# Mutating a minibinder against an ABC transporter ATP-binding protein

The target is an ABC transporter ATP-binding protein.

Target sequence: MDEKEIYEICQSVDAFIADYLAESIIKGTSYDLMEAHHGILPISRNCFYRRRRIVQRIIKQRLGRIEEEKNGQLRMVW

Starting binder sequence: NSEFEELFRELEDLFLHYRQVRRRYPGYTPERLEAQMREIIEDFGIEGLSEEDIEEIFEEMIETLGREELPEHEQLAIFRAALRRVAARAQ

In silico complex, binder last:
Amino acid sequence: MDEKEIYEICQSVDAFIADYLAESIIKGTSYDLMEAHHGILPISRNCFYRRRRIVQRIIKQRLGRIEEEKNGQLRMVW
Amino acid sequence: NSEFEELFRELEDLFLHYRQVRRRYPGYTPERLEAQMREIIEDFGIEGLSEEDIEEIFEEMIETLGREELPEHEQLAIFRAALRRVAARAQ
């Protein structure tokens, strides 16, 4: 899954903080480290991780769907 | 009980965070604050809280934050008192 798709998912979850969500997903940056780099964020720590969890769930669902389609195609080639 | 205490700690953290950052981020509207508060309450799933209770919590949050002359510890004390009143009625 490329970075453009990840940004799209983050925007769908919370456009106001999408750049911060995407950075954390792509680079693994913690909330605290992001505050060290960017200053105080426009979301609390706990609410940030709630939204990141939603993004991660959507990513996992899309990756699972891709794997099911790939497996189904391989079996049908037989 | 411990579920109310944990919920209230998270609501207090949200309150203090918003107090700290609202002037830096004008797009961080009270509506966005309310959505976050409701998500927290929903995640805890406490059956004693009515819609009227939730509306009261948010109204107290905004009114208390609007008293900009008060130092942080006084605003927090007022908000905590409001949370305790709601908890007492919900039980």
């Amino acid at each position: 899954m490329d970075e453009k798709e990840i940004y799209e998912i983050c925007q769908s979850v919370d456009a106001f903080i999408a750049d911060y969500l995407a950075e954390s997903i792509i680079k693994g940056t913690s909330y605290d480290l992001m505050e060290a780099h960017h200053g105080i964020l426009p979301i609390s720590r706990n609410c940030f991780y709630r939204r990141r969890r939603i993004v991660q769930r959507i990513i996992k669902q899309r990756l699972g769907r891709i794997e099911e389609e790939k497996n189904g195609q391989l079996r049908m080639v037989w | 009980n411990s579920e109310f205490e944990e919920l209230f700690r998270e609501l207090e953290d949200l309150f203090l965070h918003y107090r700290q950052v609202r002037r830096r981020y004008p797009g961080y509207t009270p509506e966005r604050l309310e959505a976050q508060m409701r998500e927290i309450i929903e995640d805890f799933g406490i059956e004693g809280l009515s819609e009227e209770d939730i509306e009261e919590i948010f109204e107290e949050m905004i009114e208390t934050l609007g008293r900009e002359e008060l130092p942080e510890h006084e605003q927090l004390a007022i908000f905590r008192a409001a949370l305790r009143r709601v908890a007492a009625r919900a039980q």

All structures and effects described here come from prediction rather than measurement, and real binding may differ.

## V21F, G27V and D43E

The mutant combining V21F, G27V and D43E is predicted to bind much worse than the starting design, which remains the incumbent, or best design so far. Originally, V21 in the binder's first helix rests against target I40, loop residue G27 grazes target F16, and D43 in the second helix forms a salt bridge with target R50. All the replacements are larger, so crowding is plausible, but the mutant cannot be placed reliably on the target and no single mutation can be blamed.

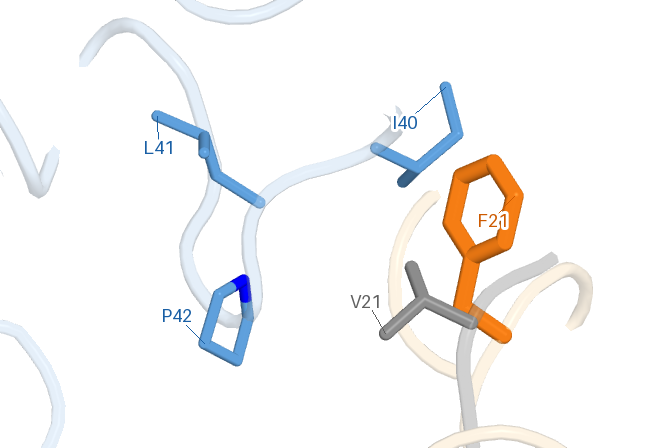
V21F near target I40, L41 and P42, with the old side chain in gray, the new one in orange and target residues in blue. Throughout, dashed lines are the polar contacts of just the one model drawn; only those that persist from model to model count as bonds in the text.

## R32H

R32H, in the second helix, is expected to reduce affinity and is set aside. Binder R32 pairs with the charge of target D14 and lies against target F16, although it also sits near the positive target R51. Histidine is shorter and mostly neutral, so it may fail to reach D14. The mutant's position on the target is too uncertain to confirm this.

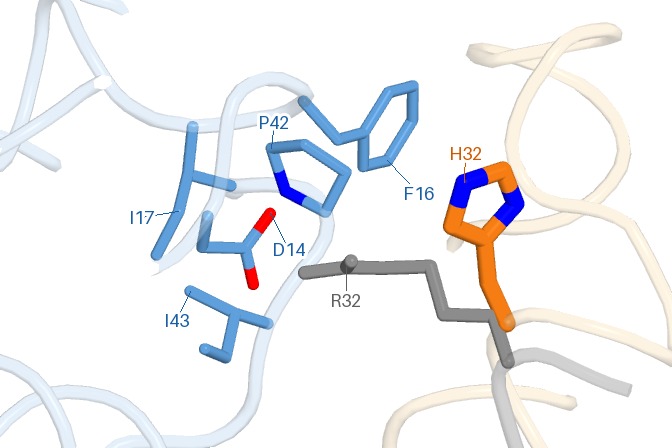
R32H beside target D14, F16 and I17.

## D13P, Y25F and Y28K

With D13P, Y25F and Y28K, predicted affinity decreases sharply, and the incumbent stands. Binder D13 makes only glancing contact with target N46, but proline here could disrupt the first helix. In the binder's loop, Y25F removes the hydroxyl from a residue that hydrogen-bonds to the backbone of target I40, while Y28K puts a charge where a ring covered target F16 and P42. Any of these could hurt, and no dependable model of the complex emerges to distinguish them.

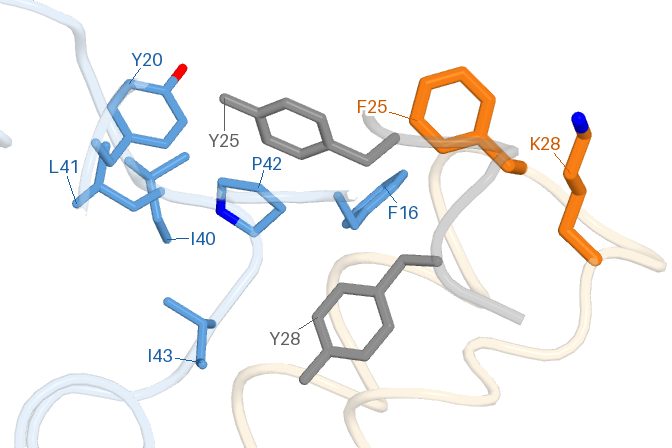
Y25F and Y28K, laid onto the earlier design's pose, near target F16, I40, L41 and P42.

## Y28F, R32E and F44A

The mutant carrying Y28F, R32E and F44A ranks lower than the incumbent and is discarded. Binder position 28 keeps its ring but loses its hydroxyl, and F44A trims a second-helix residue that only brushes target R50. R32E reverses the charge facing target D14, which could turn attraction into repulsion. How this mutant sits on the target is unclear, so each mutation's share of the loss is unknown.

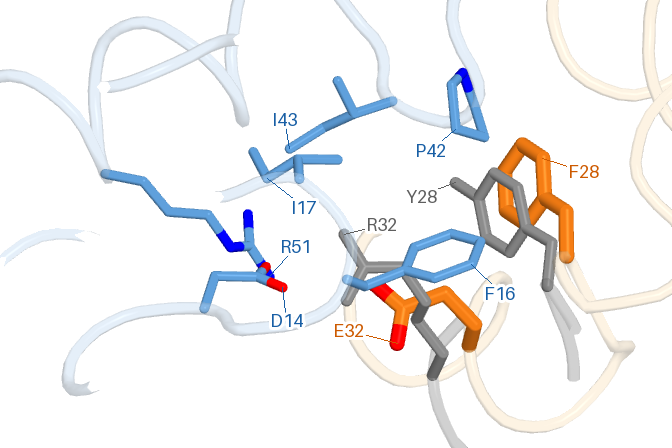
R32E and Y28F near target D14, F16, P42 and R51.

## R32Y

R32Y is expected to enhance affinity greatly, and this mutant becomes the incumbent. Tyrosine replaces the salt bridge to target D14 with a hydrogen bond and lies against both D14 and target F16. The positive charge near target R51 also disappears. Elsewhere, binder H17 gains contact with target P42, and binder E39 settles against target R50 and R51.

Removing the charge is unlikely to be the whole explanation, since histidine also largely removes it yet ranks lower. Tyrosine probably suits this site because it combines a broad ring with a hydroxyl that reaches D14.

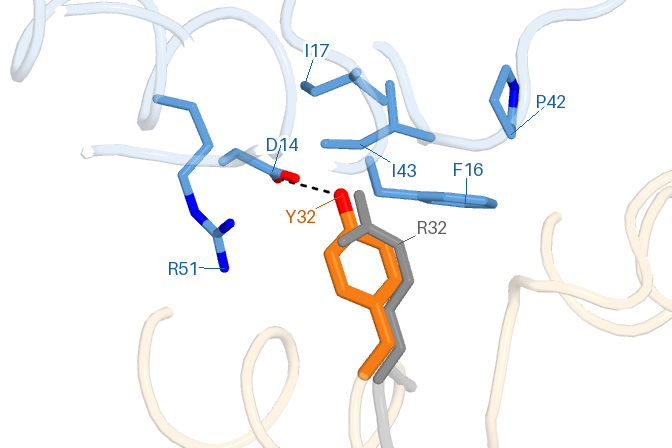
R32Y among target D14, F16 and R51.

## H17R, Y25D and E39W

Adding H17R, Y25D and E39W gives a mutant that ranks far below the incumbent, so none is kept. In the first helix, binder H17 hydrogen-bonds to the backbone of target L41 and I43. Arginine keeps the bond to L41, loses that to I43, and adds a hydrogen bond to target Y31 and a salt bridge to target E35. Binder D25 touches target F16 but gives up the tyrosine's contacts, while binder W39 leans on target R51 without a salt bridge.

Binder Q20 and R24 also leave target I40, and binder E10 switches from target R50 to N46. The new polar contacts apparently cannot offset the combined losses.

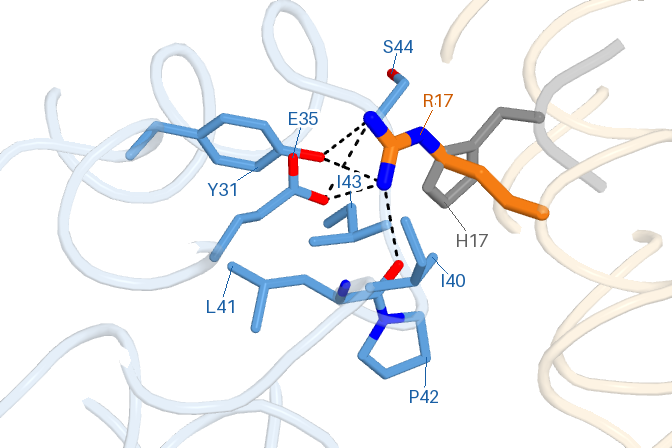
H17R with target Y31, E35, L41 and I43.

## E39Q

E39Q, in the second helix, leaves predicted affinity about the same, and the incumbent keeps its glutamate. Binder E39 lies along target R50 and R51 and forms a salt bridge with R51, whereas glutamine only skims target R51 and I54. Meanwhile, binder I40 gains contact with target R50. In this design the salt bridge seems dispensable, at least when a polar residue of similar size takes over.

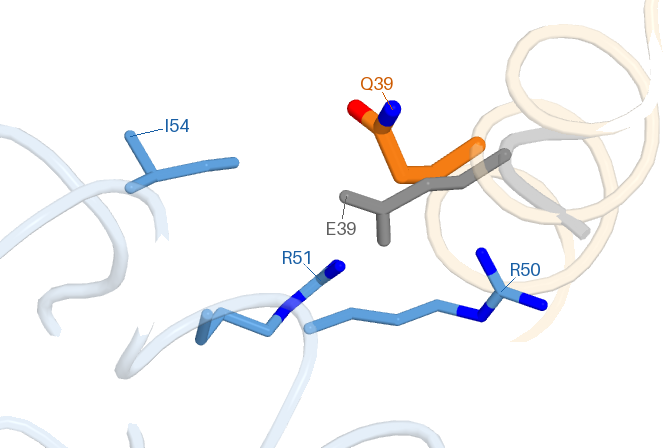
E39Q facing target R50, R51 and I54.

## Y25S, I40Y and D43Y

Together, Y25S, I40Y and D43Y are expected to reduce affinity substantially and are not carried forward. Binder S25 scarcely reaches target P42, giving up the tyrosine's hold on the target loop from I40 to P42. Binder Y43 loses the aspartate's salt bridge with target R50 and finds no stable partner, and binder E10 loses its bridge to R50 too.

At binder position 40, in the second helix, tyrosine retains contact with target C47, touches target N46 and hydrogen-bonds to target S44. The losses probably outweigh these gains, though the individual effects cannot be separated.

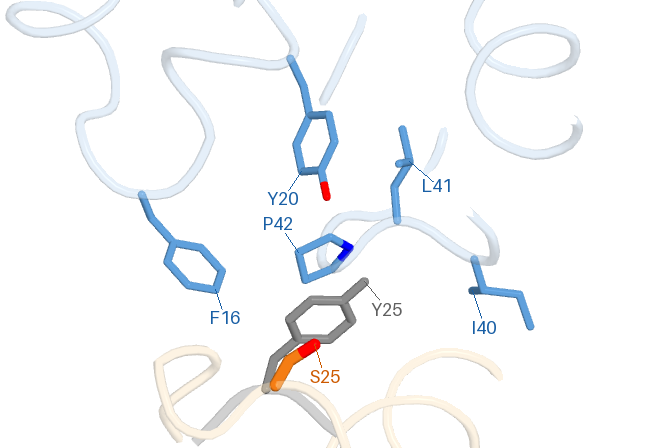
Y25S near target I40, L41 and P42.

## E39F

The E39F mutant is predicted to bind worse, leaving the incumbent in place. Phenylalanine rests against target R51 and I54, but loses the glutamate's salt bridge to R51 and its contact with target R50. Glutamine loses those too at no evident cost, so the penalty more likely comes from placing a bulky, nonpolar ring beside charged residues.

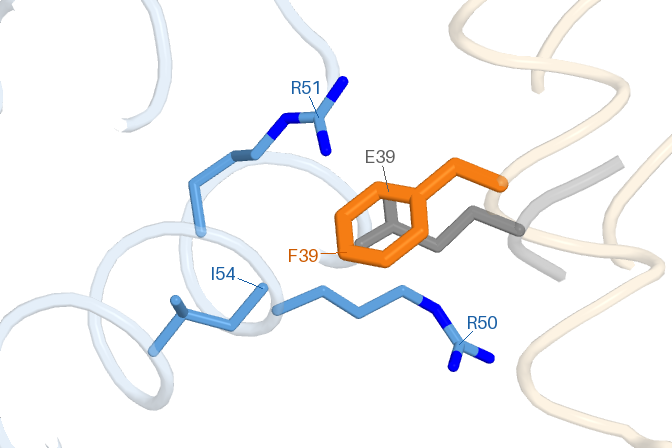
E39F beside target R50, R51 and I54.

## L14I

L14I, in the first helix, ranks about level with the incumbent and is not adopted. Leucine just grazes target C47, and isoleucine makes similarly faint contact with target S44 and C47. Exchanging hydrophobic residues of equal size seems to matter little at this marginal contact.

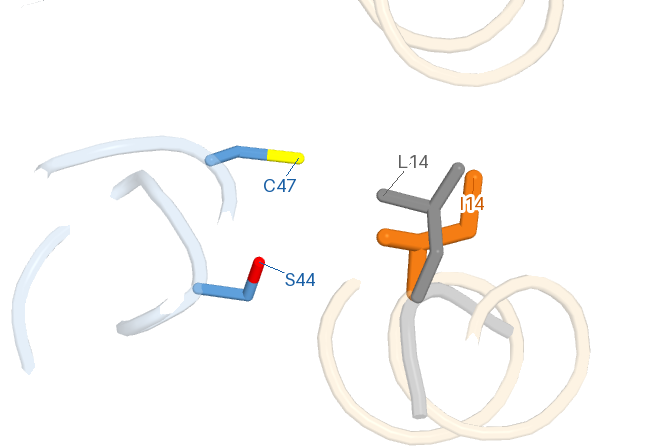
L14I near target S44 and C47.

## E3A, E10Q and H17N

With E3A, E10Q and H17N, all in the first helix, predicted affinity increases greatly, and these mutations join R32Y in a new incumbent. Binder position 3 has no lasting contact with the target before or after. E10Q trades a salt bridge with target R50 for a hydrogen bond to target N46. Binder N17 keeps the hydrogen bonds to the backbone of target L41 and I43 while shedding the histidine's packing against that loop.

Nearby, binder V21 gains contact with target P42, and binder R24 leaves target I40. Binder Y25 moves off target I40 and L41 to lie against target F16 and hydrogen-bond to target Y20. A compact amide is a good partner for exposed backbone and may let the surfaces fit more closely, but the gain can be credited only to the mutations as a group.

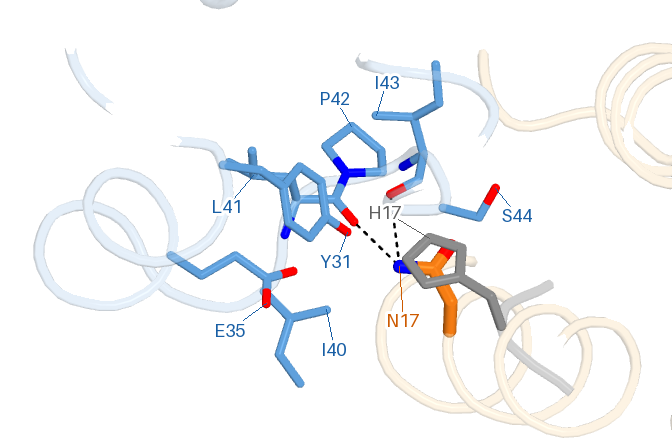
H17N alongside target L41, P42, I43 and S44.

## L14Y

L14Y is predicted to bind much worse than the new incumbent, so leucine stays. Where leucine hardly meets target S44, tyrosine presses against it and forms a hydrogen bond. However, binder Q10 loses its bond to target N46, and binder N17 loses its bonds to the target backbone. Binder R24 and Y25 pick up backbone bonds to target H38 and I40, respectively. Since isoleucine is tolerated at position 14 in the earlier design, the likely problem is that the larger ring displaces the first helix.

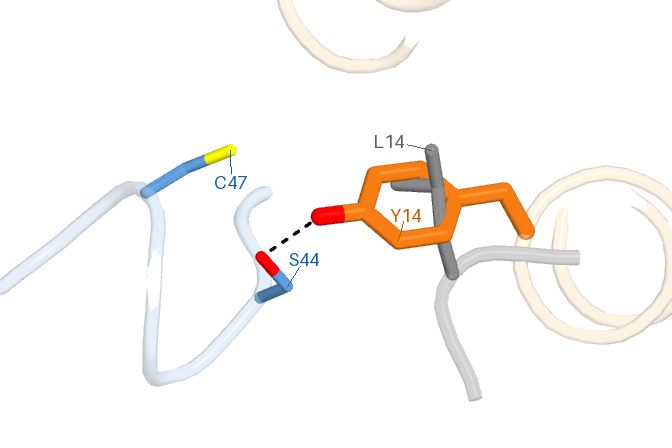
L14Y next to target S44 and C47.

## E39Y

Predicted affinity decreases steeply with E39Y, and the mutation is dropped. In the current incumbent, binder E39 forms salt bridges with both target R50 and R51, which tyrosine only brushes. Binder E42 also loses its salt bridge to R50, and binder I40 loses contact with target N46. As with phenylalanine, a ring appears to fit poorly against these arginines.

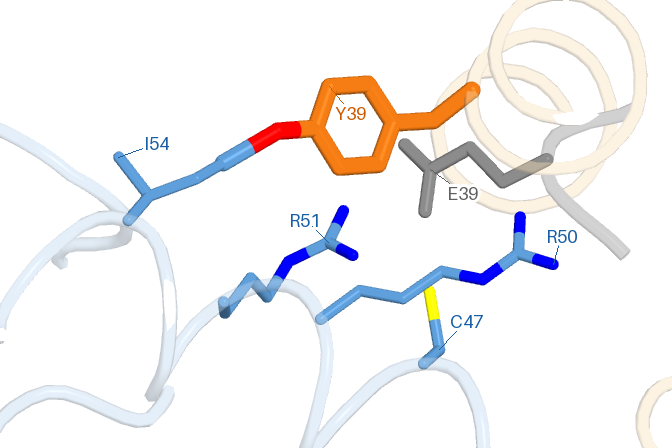
E39Y with target C47, R50, R51 and I54.

## E39R

The E39R mutant ranks far lower, and the incumbent is unchanged. The glutamate's salt bridges give way to a positive charge close to target R51. Hydrogen bonds from binder Q10 to target N46 and from binder Y25 to target Y20 disappear as well, suggesting that local repulsion unsettles distant parts of the interface.

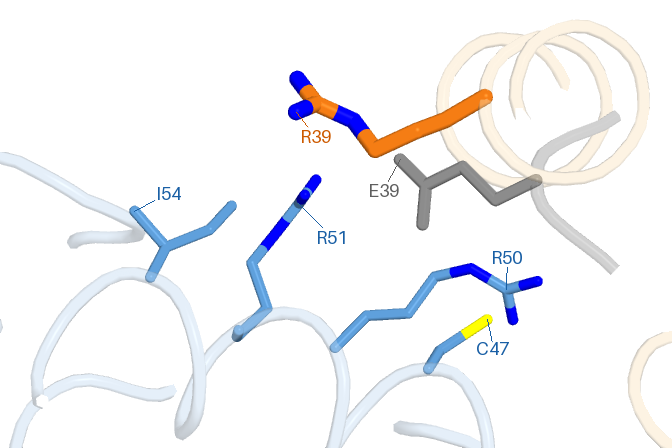
E39R opposite target R50 and R51.

## Q36I

Q36I, in the second helix, is expected to reduce affinity greatly and is not retained. Both side chains nestle against target I43 and C47, but only glutamine hydrogen-bonds to the backbone and side chain of target S44. Binder Q10 also loses its bond to target N46, and binder N17 its bond to target I43. Hydrophobic contact alone seems insufficient here, and the amide may help align the binder with the target loop.

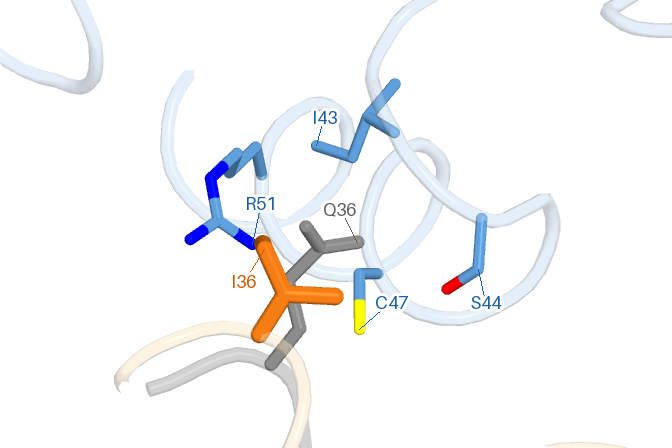
Q36I among target I43, S44 and C47.

## Y28W

With Y28W the design is predicted to bind much worse, so the loop keeps its tyrosine. Binder Y28 contacts target F16 and P42, whereas tryptophan contacts only F16. Binder N17 loses its bond to the backbone of target I43, and binder Q36 its bond to the side chain of target S44. The larger ring system probably cannot occupy the same space without shifting its neighbours.

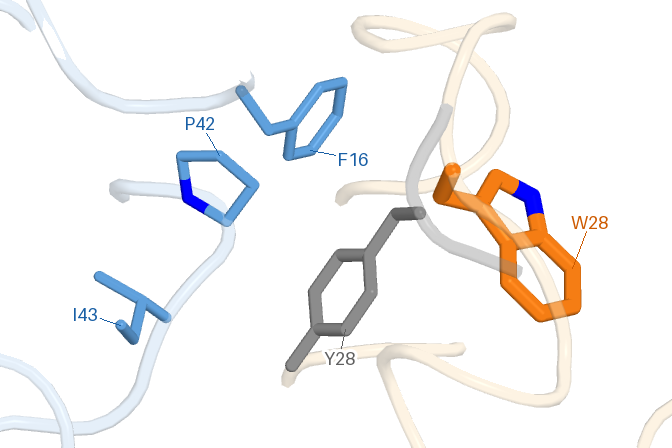
Y28W beside target F16, P42 and I43.

## Y25G, G27L and D43Y

The combination of Y25G, G27L and D43Y ranks far lower than the incumbent and is rejected. Y25G removes the binder side chain that touches target F16 and P42 and hydrogen-bonds to target Y20. G27L adds bulk near target F16 and may restrict the binder's loop, while D43Y removes a negative partner for target R50. The mutant has no trustworthy placement on the target, so these explanations remain conjecture.

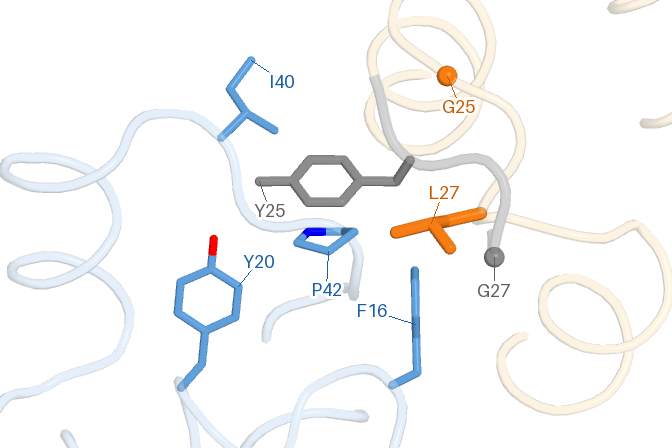
Y25G and G27L, laid onto the earlier design's pose, near target F16, Y20 and P42.

## The design with E3A, E10Q, H17N and R32Y

The best design overall carries E3A, E10Q, H17N and R32Y. It is predicted to bind much better than the starting design, and its interface is modelled with confidence.

Final binder sequence: NSAFEELFRQLEDLFLNYRQVRRRYPGYTPEYLEAQMREIIEDFGIEGLSEEDIEEIFEEMIETLGREELPEHEQLAIFRAALRRVAARAQ

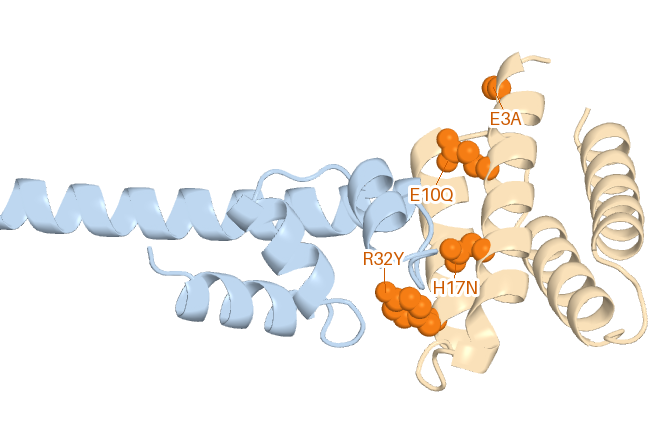
The whole final complex, with the target in pale blue, the binder in pale orange and the side chains changed by E3A, E10Q, H17N and R32Y as orange spheres.

Along the target's stretch from L41 to N46, the predictions favor neutral amides on the binder: N17 for the backbone of target L41 and I43, Q36 for target S44, and Q10 for target N46. Of these, only position 36 is tested alone. Beside them, binder Q20 and V21 cover target I40, and binder I40 rests on target N46 and C47.

Around target F16 and P42, the predictions favor tyrosines at binder positions 25, 28 and 32. Their rings supply packing, while Y25 also hydrogen-bonds to target Y20 and Y32 to target D14. Facing target R50 and R51, the favored surface is acidic, formed by binder E39, E42 and D43, although glutamine is tolerated at position 39 in an earlier design.

The binder residues to avoid, according to the predictions, are aromatic or positive ones at position 39, tyrosine at 14, tryptophan at 28, histidine at 32 and isoleucine at 36. A larger side chain may gain a local contact, but it is not expected to enhance affinity if it costs the hydrogen bonds to the target's loop.